# Side-chain changes in a nanobody against RsfS

The target is the bacterial ribosomal silencing factor RsfS: MAIKKLLDVVLTSLDNGKAADVDIFDVKKITSMSDYILIASGNSRRQVNALADKLIQNVKENKFETLGVEGKAEGEWVLVDLGDIIVHIMHPSSREYYQLEKLWRNSH

The starting nanobody, numbered sequentially along its chain, is: QGQLVESGGGLVQPGGSLRLSCADAGDTYGFVLMAWYRQAPGKERELVARILVFGLTSYADFVKGRFTISRDNAKSTLYLQMNSLKPEDTAMYYCARLSRLADGEFKEYWGQGTRVTVSA

Backbone model:
């Protein structure tokens, strides 16, 4: 199945690049806008960018298309849109910031 | 509340333009993506355009550069600028948002739709 192959390519790419704290969210039963949301960490701007670059390369080599990439200039939070899979590659400081916003919203 | 309200639809001639708006009174901090979908009579609902949290956009192949999705974060409003409209673009247009909630769960929100009719 195409989506299972794409997910395997993404996970393998992140693993080979030594991404940390990989979270996988299956959203197929929640929305039709995407199938998976992945969040992973790179420990430096260089690793974050390298993870993104390698992911895009591996996706292309496996005959999948990258719809867009944003955030590479800063290398603190890179977003890779693969359509059915959306990948967030983040420096831990950006990931921690996201958690703080979650805690504030949880005050309801 | 997570209510999305579309506006800006109407009757337009082929080759014309419309700008759809989607007022988003909901929470924007969990925003993962927003999208425009459309559903023509007798057809399945289909993706038109997506915009992700950093303003990264993508479009269905049939758009062919004719439509532009954008978001004004200050006004919490999503837009779809539609140019060079064709009869085939006649449909109900829906705004959608996927958000991540404080508990880590994802939730989808939909508007009621706005009708676009392209005819002579």
């Amino acid at each position: 199945m195409a989506i299972k192959k794409l997910l395997d390519v993404v996970l393998t790419s992140l693993d080979n690049g030594k991404a940390a704290d990989v979270d996988i969210f299956d959203v197929k039963k929640i929305t039709s806008m995407s199938d998976y949301i992945l969040i992973a960490s790179g420990n430096s701007r260089r690793q974050v960018n390298a993870l993104a670059d390698k992911l895009i390369q591996n996706v292309k080599e496996n005959k999948f298309e990258t719809l867009g990439v944003e955030g590479k200039a800063e290398g603190e939070w890179v977003l890779v849109d693969l359509g059915d899979i959306i990948v967030h590659i983040m420096h831990p400081s950006s990931r921690e910031y996201y958690q703080l916003e979650k805690l504030w919203r949880n005050s309801h | 509340q997570g209510q999305l309200v579309e506006s800006g639809g109407g009757l337009v001639q082929p080759g014309g333009s419309l700008r759809l708006s989607c007022a988003d009174a909901g929470d924007t901090y969990g925003f993962v993506l927003m999208a425009w979908y459309r559903q023509a009579p007798g057809k399945e609902r289909e993706l038109v355009a997506r915009i992700l949290v950093f303003g990264l956009t993508s479009y269905a192949d049939f758009v062919k550069g004719r439509f532009t999705i954008s978001r004004d974060n200050a006004k919490s409003t999503l837009y779809l600028q539609m140019n060079s409209l064709k009869p085939e673009d006649t449909a109900m247009y829906y705004c959608a948002r996927l958000s991540r909630l404080a508990d880590g769960e994802f939730k989808e929100y939909w508007g009621q739709g706005t009708r676009v009719t392209v005819s002579a």

All structures and binding effects described here come from computation, not measurement.

## Leu52 to Ile and Leu98 to Glu

Changing the binder's Leu52 to Ile in CDR2 and Leu98 to Glu in CDR3 greatly reduces predicted binding. Leu52 originally rests against target Leu79, Asp81 and Ile86, and Leu98 against target Thr31 and Met33. The variant cannot be placed reliably. Burying a charge beside methionine is a plausible cause, though the two changes are not separated. The starting design remains the parent sequence.

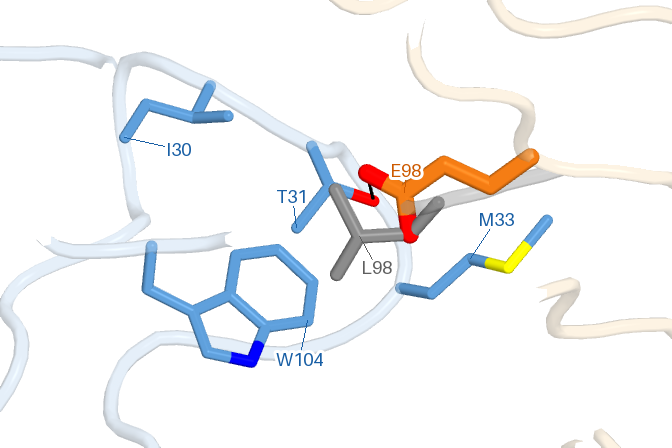
Leu98 to Glu, with the old side chain gray, the new one orange, and target Ile30, Thr31, Met33 and Trp104 blue. In every panel, a dashed line is a polar contact in that particular model; the text follows the consensus of the predictions, so the two can differ.

## Leu98 to Tyr

With binder Leu98 changed to Tyr alone, computed binding goes down sharply. Leucine fits against the target loop carrying Thr31 and Met33, whereas tyrosine yields no dependable complex. Its longer, rigid ring and polar tip may be a poor match for this space. Leu98 stays.

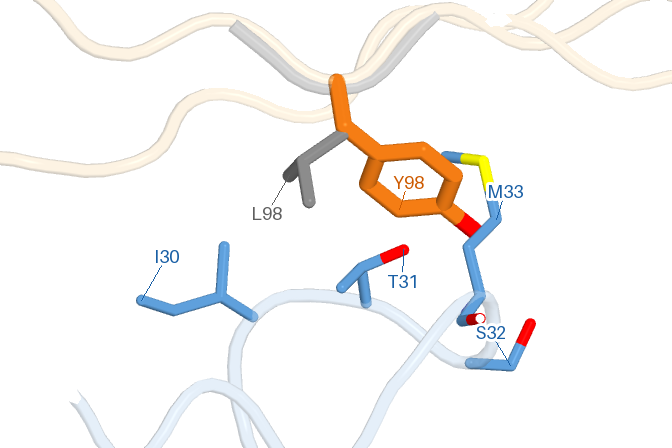
Leu98 to Tyr, overlaid on the parent's pose, with target Ile30, Thr31, Ser32 and Met33.

## Ala96 to Trp and Phe106 to Leu

The CDR3 pair Ala96 to Trp and Phe106 to Leu is predicted to be severely damaging. In the parent sequence, Ala96 meets target Met33, and Phe106 covers a hydrophobic patch of target Phe25, Val27, Ile30 and Ile37. No trustworthy arrangement emerges for the variant, which is dropped. Tryptophan may crowd the methionine, leucine may underfill the patch, or both.

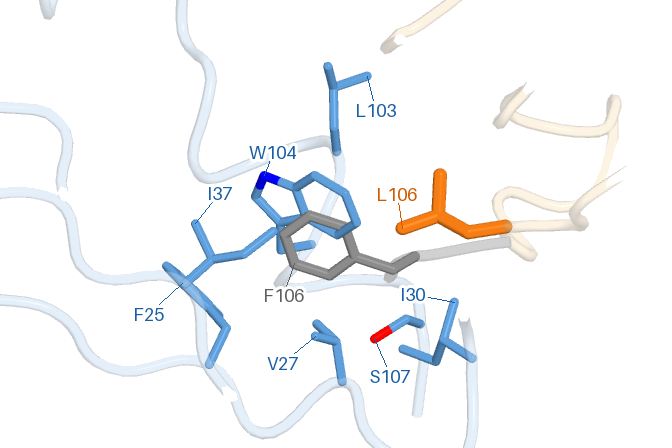
Phe106 to Leu among target residues including Phe25, Val27, Ile30 and Ile37.

## Tyr29 to Val and Arg97 to Lys

Changing Tyr29 to Val in CDR1 and Arg97 to Lys in CDR3 leaves predicted binding essentially unchanged. The tyrosine lies against target Glu101 and Arg105, while the shorter valine only grazes target Arg105 and Asn106. Either residue at binder position 97 hardly reaches target Met33, and binder Leu98 loses its contact with that methionine. The tyrosine ring seems dispensable, but neither change is kept.

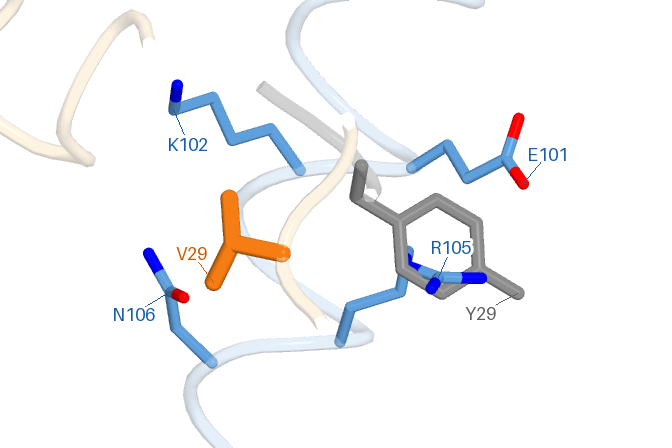
Tyr29 to Val beside target Glu101, Lys102, Arg105 and Asn106.

## Ala102 to Pro

When Ala102 in CDR3 becomes Pro, the modelled interaction gets stronger. Alanine contacts the target's polar Asn106, whereas proline settles against Leu103 in a target helix. The nonpolar ring probably suits leucine, and its restricted backbone may also steady the binder loop. This variant becomes the parent sequence.

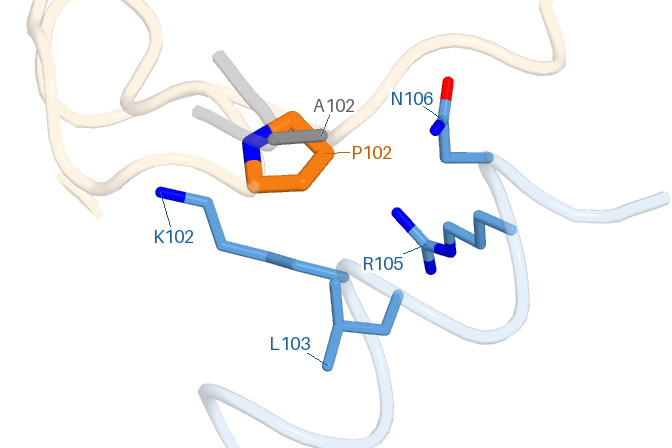
Ala102 to Pro with target Lys102, Leu103, Arg105 and Asn106.

## Phe54 to Leu and Arg97 to Lys

With Phe54 to Leu in CDR2 and Arg97 to Lys in CDR3, predicted binding is improved. Leucine keeps phenylalanine's contacts with target Glu70, Trp77 and Leu79, and lysine, like arginine, only brushes target Met33.

The differences lie elsewhere. Binder Ala96 gains contact with target Met33, and binder Glu108 hydrogen-bonds to the backbone of target Ser32. Binder Leu33 and Ala35 lose touch with target Ile86 and Met33, respectively. A subtle resettling may explain the gain, which cannot be assigned to either change alone. Both enter the parent sequence.

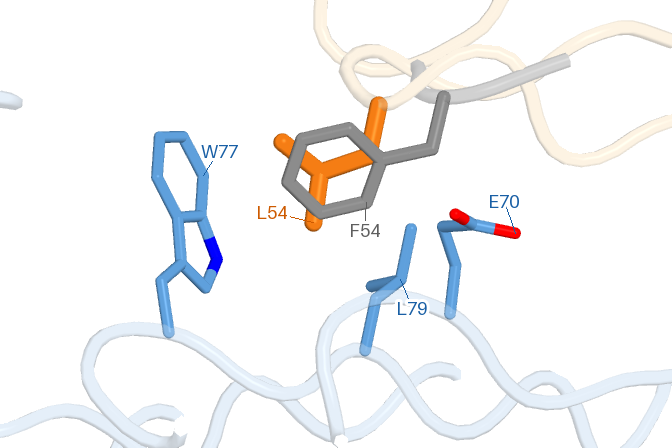
Phe54 to Leu with target Glu70, Trp77 and Leu79.

## Leu33 to Lys and Lys97 to Glu

Combining Leu33 to Lys in CDR1 with Lys97 to Glu in CDR3 makes the modelled interaction much weaker. Binder Lys33 retains leucine's contact with target Met33 and adds hydrogen bonds to that residue's backbone and to target Ser34. Binder position 97 remains marginal. However, binder Arg50 loses its hydrogen bond to the target Met33 backbone, and binder Glu108 loses contact with the same residue. The new bonds may not repay the cost of burying a charge. The parent sequence stands.

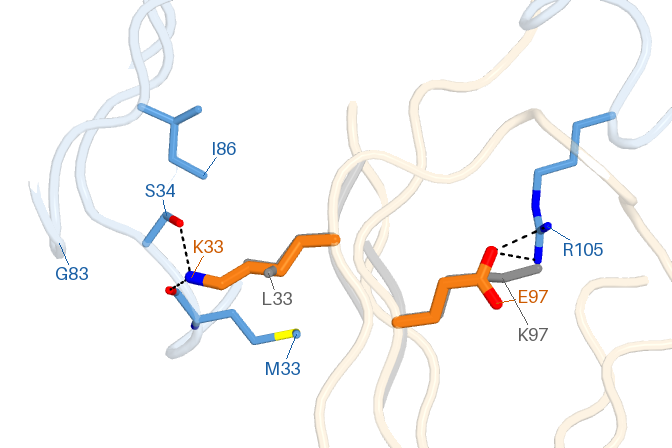
Leu33 to Lys and Lys97 to Glu with target Met33, Ser34, Gly83, Ile86 and Arg105.

## Thr28 to Ser

Thr28 to Ser in CDR1 is predicted to be tolerated, without a clear gain. Threonine skims target Arg105 and Asn106, while serine hydrogen-bonds to Asn106 and lies against both it and target Ser107. A bond on this target loop may simply replace one to water. The parent sequence keeps Thr28.

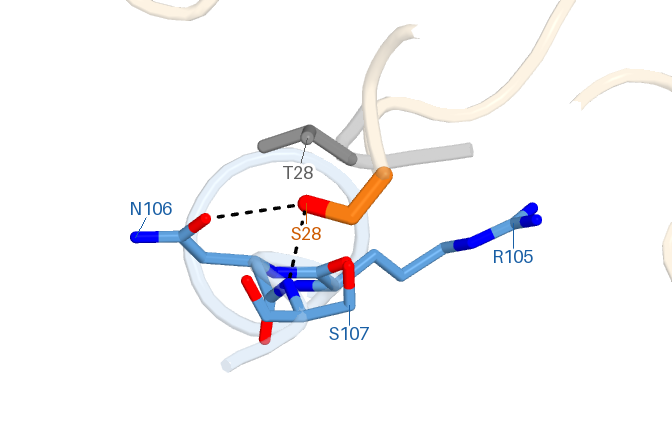
Thr28 to Ser near target Arg105, Asn106 and Ser107.

## Tyr29 to His and Gly104 to Lys

After Tyr29 to His in CDR1 and Gly104 to Lys in CDR3, computed binding stays about level. Tyrosine here makes only glancing contact with target Lys102 and Arg105, and histidine only with the latter. The new lysine forms a salt bridge with target Asp23 and leans on target Phe25, which glycine scarcely reaches. Binder Arg100 loses its own contact with that ring, so gains and losses may cancel. Neither change is carried forward.

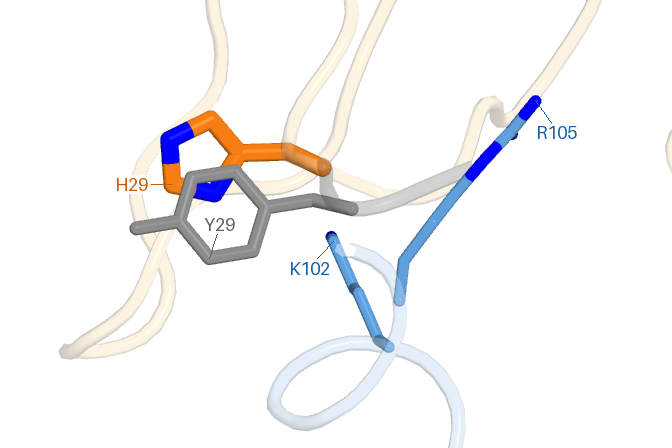
Tyr29 to His near target Lys102 and Arg105.

## Thr28 to Gln

Changing binder Thr28 to Gln leaves predicted binding about the same. Threonine's faint contact with target Arg105 and Asn106 gives way to a faint contact with Arg105 alone. Together with the serine variant, this suggests an edge position that accepts polar side chains of different lengths. Thr28 is retained.

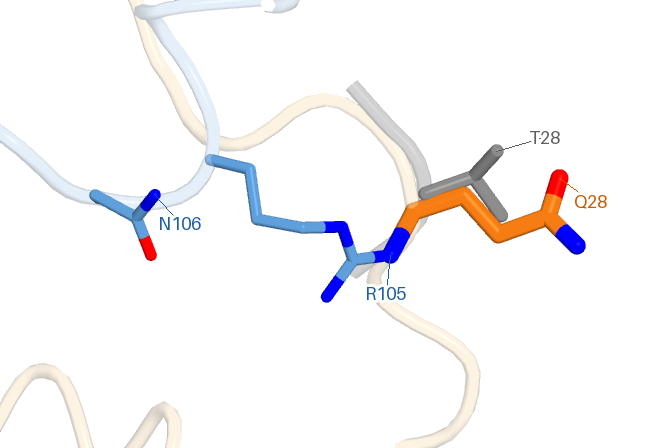
Thr28 to Gln near target Arg105 and Asn106.

## Leu98 to Glu

On its own, binder Leu98 to Glu is predicted to be highly damaging. Leucine sits against target Thr31 in the current parent sequence, and the variant has no reliable placement. Glutamate is thus sufficient for a large loss without any change at binder position 52. Since tyrosine also fares badly, the site appears to need a nonpolar side chain of moderate size. Leu98 remains.

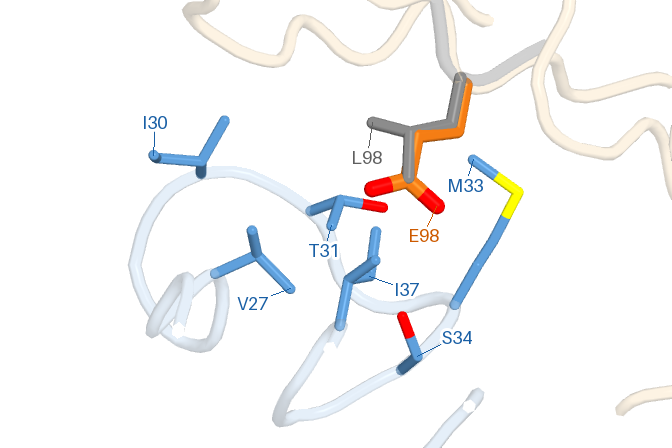
Leu98 to Glu with target Val27, Ile30, Thr31, Met33, Ser34 and Ile37.

## Val53 to Phe and Arg100 to Tyr

With Val53 to Phe in CDR2 and Arg100 to Tyr in CDR3, computed binding goes down. Valine touches target Trp77, but phenylalanine finds no consistent partner. Arginine lies along target Phe25 and Lys102, whereas tyrosine merely brushes target Trp104. Both rings seem poorly oriented to replace the old contacts, and either could account for the loss. The variant is set aside.

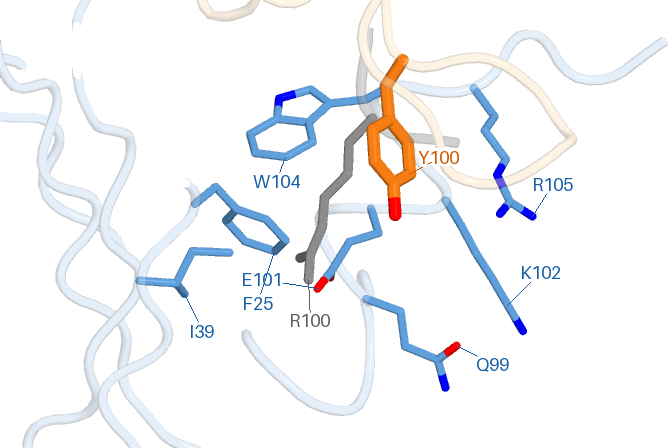
Arg100 to Tyr among target residues including Phe25, Lys102 and Trp104.

## Leu52 to Gly and Thr57 to Ala

The CDR2 changes Leu52 to Gly and Thr57 to Ala reduce predicted binding. Glycine gives up leucine's contacts with target Leu79, Asp81 and Ile86, while binder position 57 has no lasting contact either way. Binder Leu54 also leaves target Leu79, and contacts around target Ser32 and Met33 are redistributed. A gap over the target's strands is the likeliest cause, although the changes are not tested separately. Neither is kept.

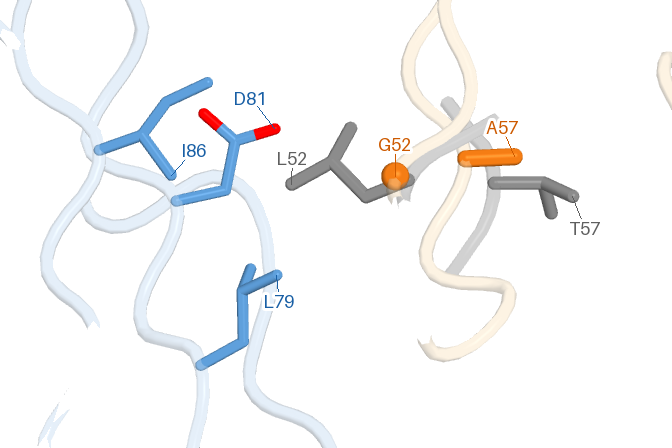
Leu52 to Gly and Thr57 to Ala with target Leu79, Asp81 and Ile86.

## Leu54 to Asn and Lys97 to Trp

Together, binder Leu54 to Asn and Lys97 to Trp are predicted to be tolerated. Asparagine keeps contact with target Trp77 but not Glu70 or Leu79, and the new tryptophan still hardly meets target Met33. The nanobody shifts: its Val32 reaches target Leu103 and Trp104, and its Ser58 reaches target Asp81. Meanwhile its Arg100 and Phe106 leave target Phe25, and Phe106 also leaves target Val27. These exchanges apparently balance, and the parent sequence stays as it is.

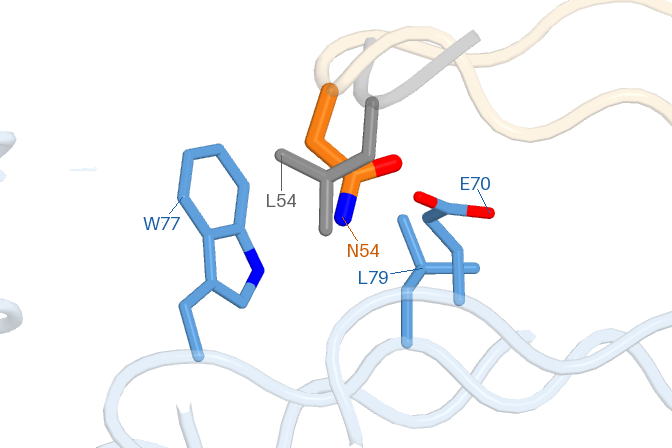
Leu54 to Asn with target Glu70, Trp77 and Leu79.

## Phe106 to Ile

When binder Phe106 becomes Ile, the modelled interaction gets far weaker. The ring spans target Phe25, Val27, Ile30 and Ile37, but isoleucine reaches only Ile30. The binder moves, and its Arg100 loses target Phe25. Hydrophobicity alone seems insufficient, probably because a branched side chain cannot cover the patch as a broad, flat ring does. Phe106 stays.

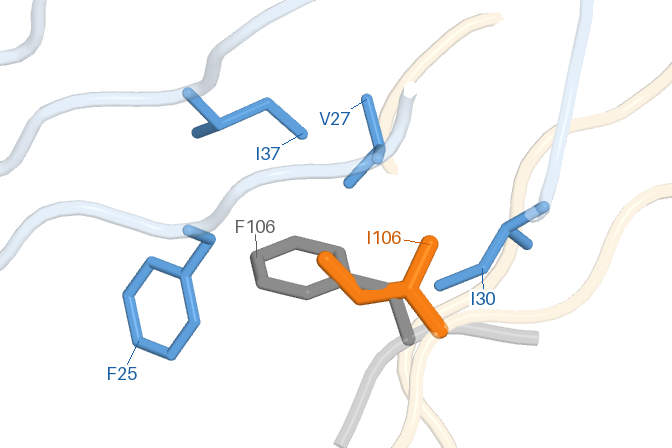
Phe106 to Ile with target Phe25, Val27, Ile30 and Ile37.

## Leu54 to Val

With binder Leu54 changed to Val, predicted binding is effectively unchanged. Of leucine's target partners Glu70, Trp77 and Leu79, valine retains only Trp77. The binder repositions, bringing its Val32, Leu47 and Arg50 against target Trp104, Leu67 and Ile86, respectively. Its Leu52, Val53 and Leu56 in turn lose target Ile86, Trp77 and Gly68. As with asparagine, movement may compensate for the altered side chain. The parent sequence keeps Leu54.

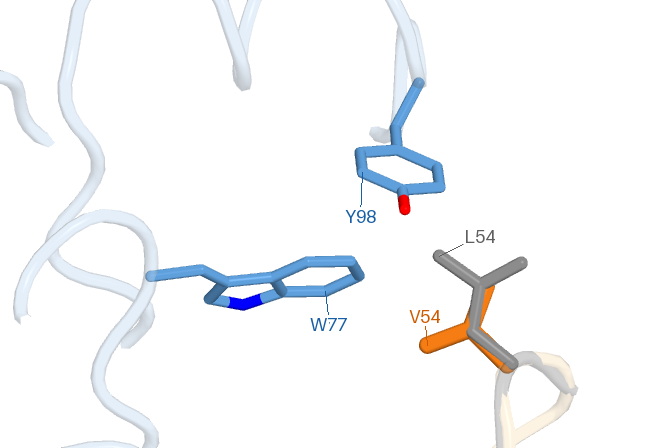
Leu54 to Val, with the old binder overlaid on the new pose, beside target Trp77 and Tyr98.

## Leu33 to Ala and Val53 to Ile

Pairing Leu33 to Ala in CDR1 with Val53 to Ile in CDR2 is predicted to be advantageous. Alanine largely gives up leucine's contact with target Met33, while isoleucine, like valine, rests on target Trp77. Binder Ala35 and Arg50 now meet target Met33, and framework Tyr37 hydrogen-bonds to target Ser32. Binder Ala96 and Glu108 release the methionine, and Glu108 loses its bond to the target Ser32 backbone.

The smaller alanine may let the target loop seat differently, and isoleucine may cover the tryptophan more fully, but their contributions are not separated. Both pass into the parent sequence.

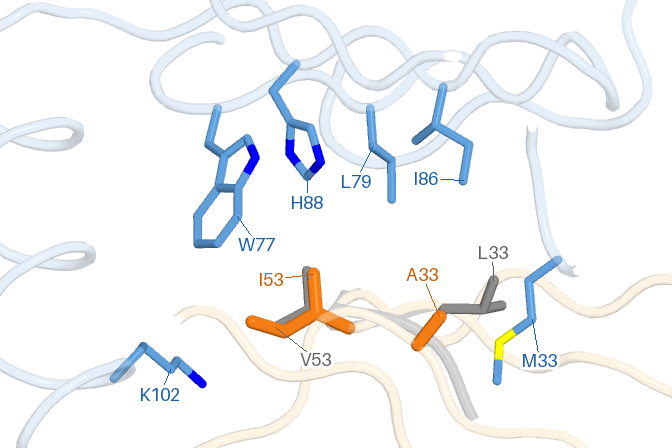
Val53 to Ile and Leu33 to Ala with target residues including Met33, Trp77, Leu79 and Ile86.

## Arg50 to Lys and Ile53 to Trp

With the CDR2 changes Arg50 to Lys and Ile53 to Trp, computed binding goes down steeply. Lysine preserves arginine's salt bridge to target Asp81 and hydrogen bond to the target Met33 backbone, but loses the packing against Met33 and the bond to the target Gly83 backbone. Tryptophan still contacts target Trp77, while binder Leu56 loses target Glu70. Arginine's forked head probably links partners that lysine cannot reach together, though tryptophan's bulk may also contribute. Both changes are discarded.

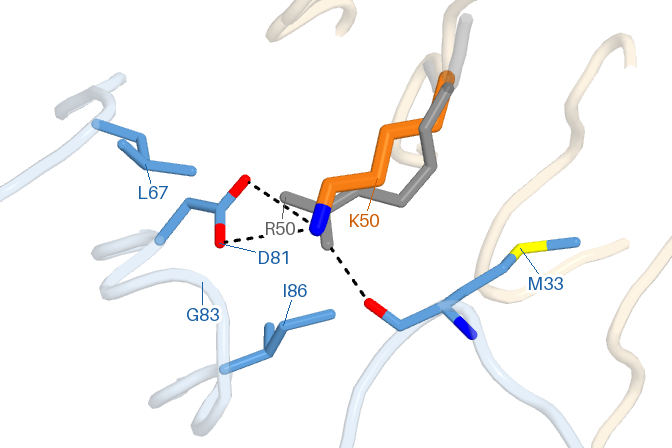
Arg50 to Lys with target Met33, Leu67, Asp81, Gly83 and Ile86.

## Asp27 to Arg and Arg100 to Leu

After Asp27 to Arg in CDR1 and Arg100 to Leu in CDR3, the modelled interaction is about as strong as before. Binder position 27 trades a salt bridge with target Arg105 and a backbone hydrogen bond to target Asn106 for contact with target His108. Leucine keeps arginine's contact with target Leu103 but not Phe25. Binder Tyr29 gains target Trp104, perhaps offsetting the losses. The parent sequence is retained.

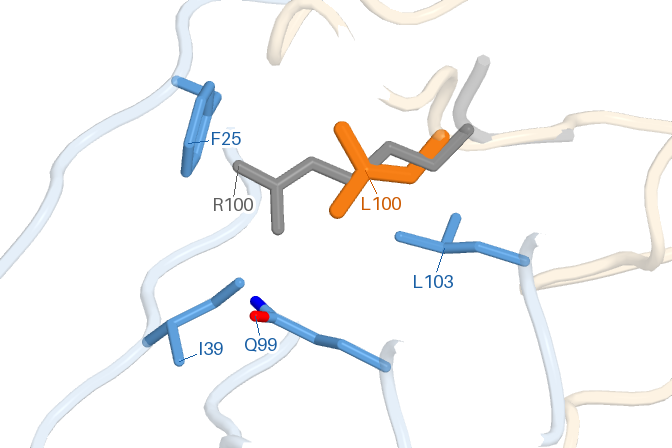
Arg100 to Leu with target Phe25, Ile39, Gln99 and Leu103.

## The resulting design

The best design in the series carries Leu33 to Ala, Val53 to Ile, Phe54 to Leu, Arg97 to Lys and Ala102 to Pro. Its predicted binding is greatly improved over the start, and its interface is modelled with confidence.

Its sequence is: QGQLVESGGGLVQPGGSLRLSCADAGDTYGFVAMAWYRQAPGKERELVARILILGLTSYADFVKGRFTISRDNAKSTLYLQMNSLKPEDTAMYYCAKLSRLPDGEFKEYWGQGTRVTVSA

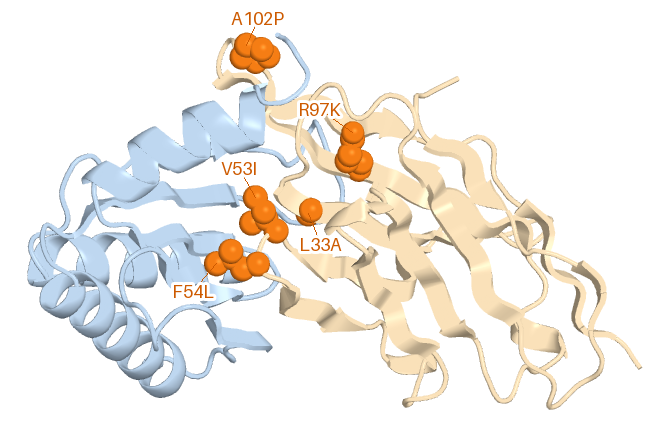
The whole final complex, with the target pale blue, the binder pale orange, and side chains that differ from the start as orange spheres.

## What RsfS wants from a binder

In CDR3, the predictions favor an aromatic Phe106 over target Phe25, Val27, Ile30 and Ile37, and a medium, nonpolar Leu98 against target Thr31 and Met33. They also prefer proline to alanine at binder position 102, beside the target helix bearing Leu103 and Trp104.

In CDR2, they favor Arg50 linking target Asp81 to nearby backbone, with aliphatic side chains at 52, 53 and 54 over target Trp77, Leu79 and Ile86. A small binder residue at 33 appears to suit target Met33. These preferences rest mostly on paired changes and are less certain. Binder positions 27, 28, 29 and 54 accept substitutions, as does 97 in most pairings, and extra polar contacts at the edge bring no clear predicted gain.

The predictions argue against glutamate or tyrosine at binder position 98 and against removing the ring at 106. Pairs that put lysine at 33 or 50, glycine at 52, an aromatic ring at 53 or tryptophan at 96 also fare poorly. Overall, they favor nonpolar side chains sized closely to the target's hydrophobic patches, with no added charge or bulk pressed against target Met33.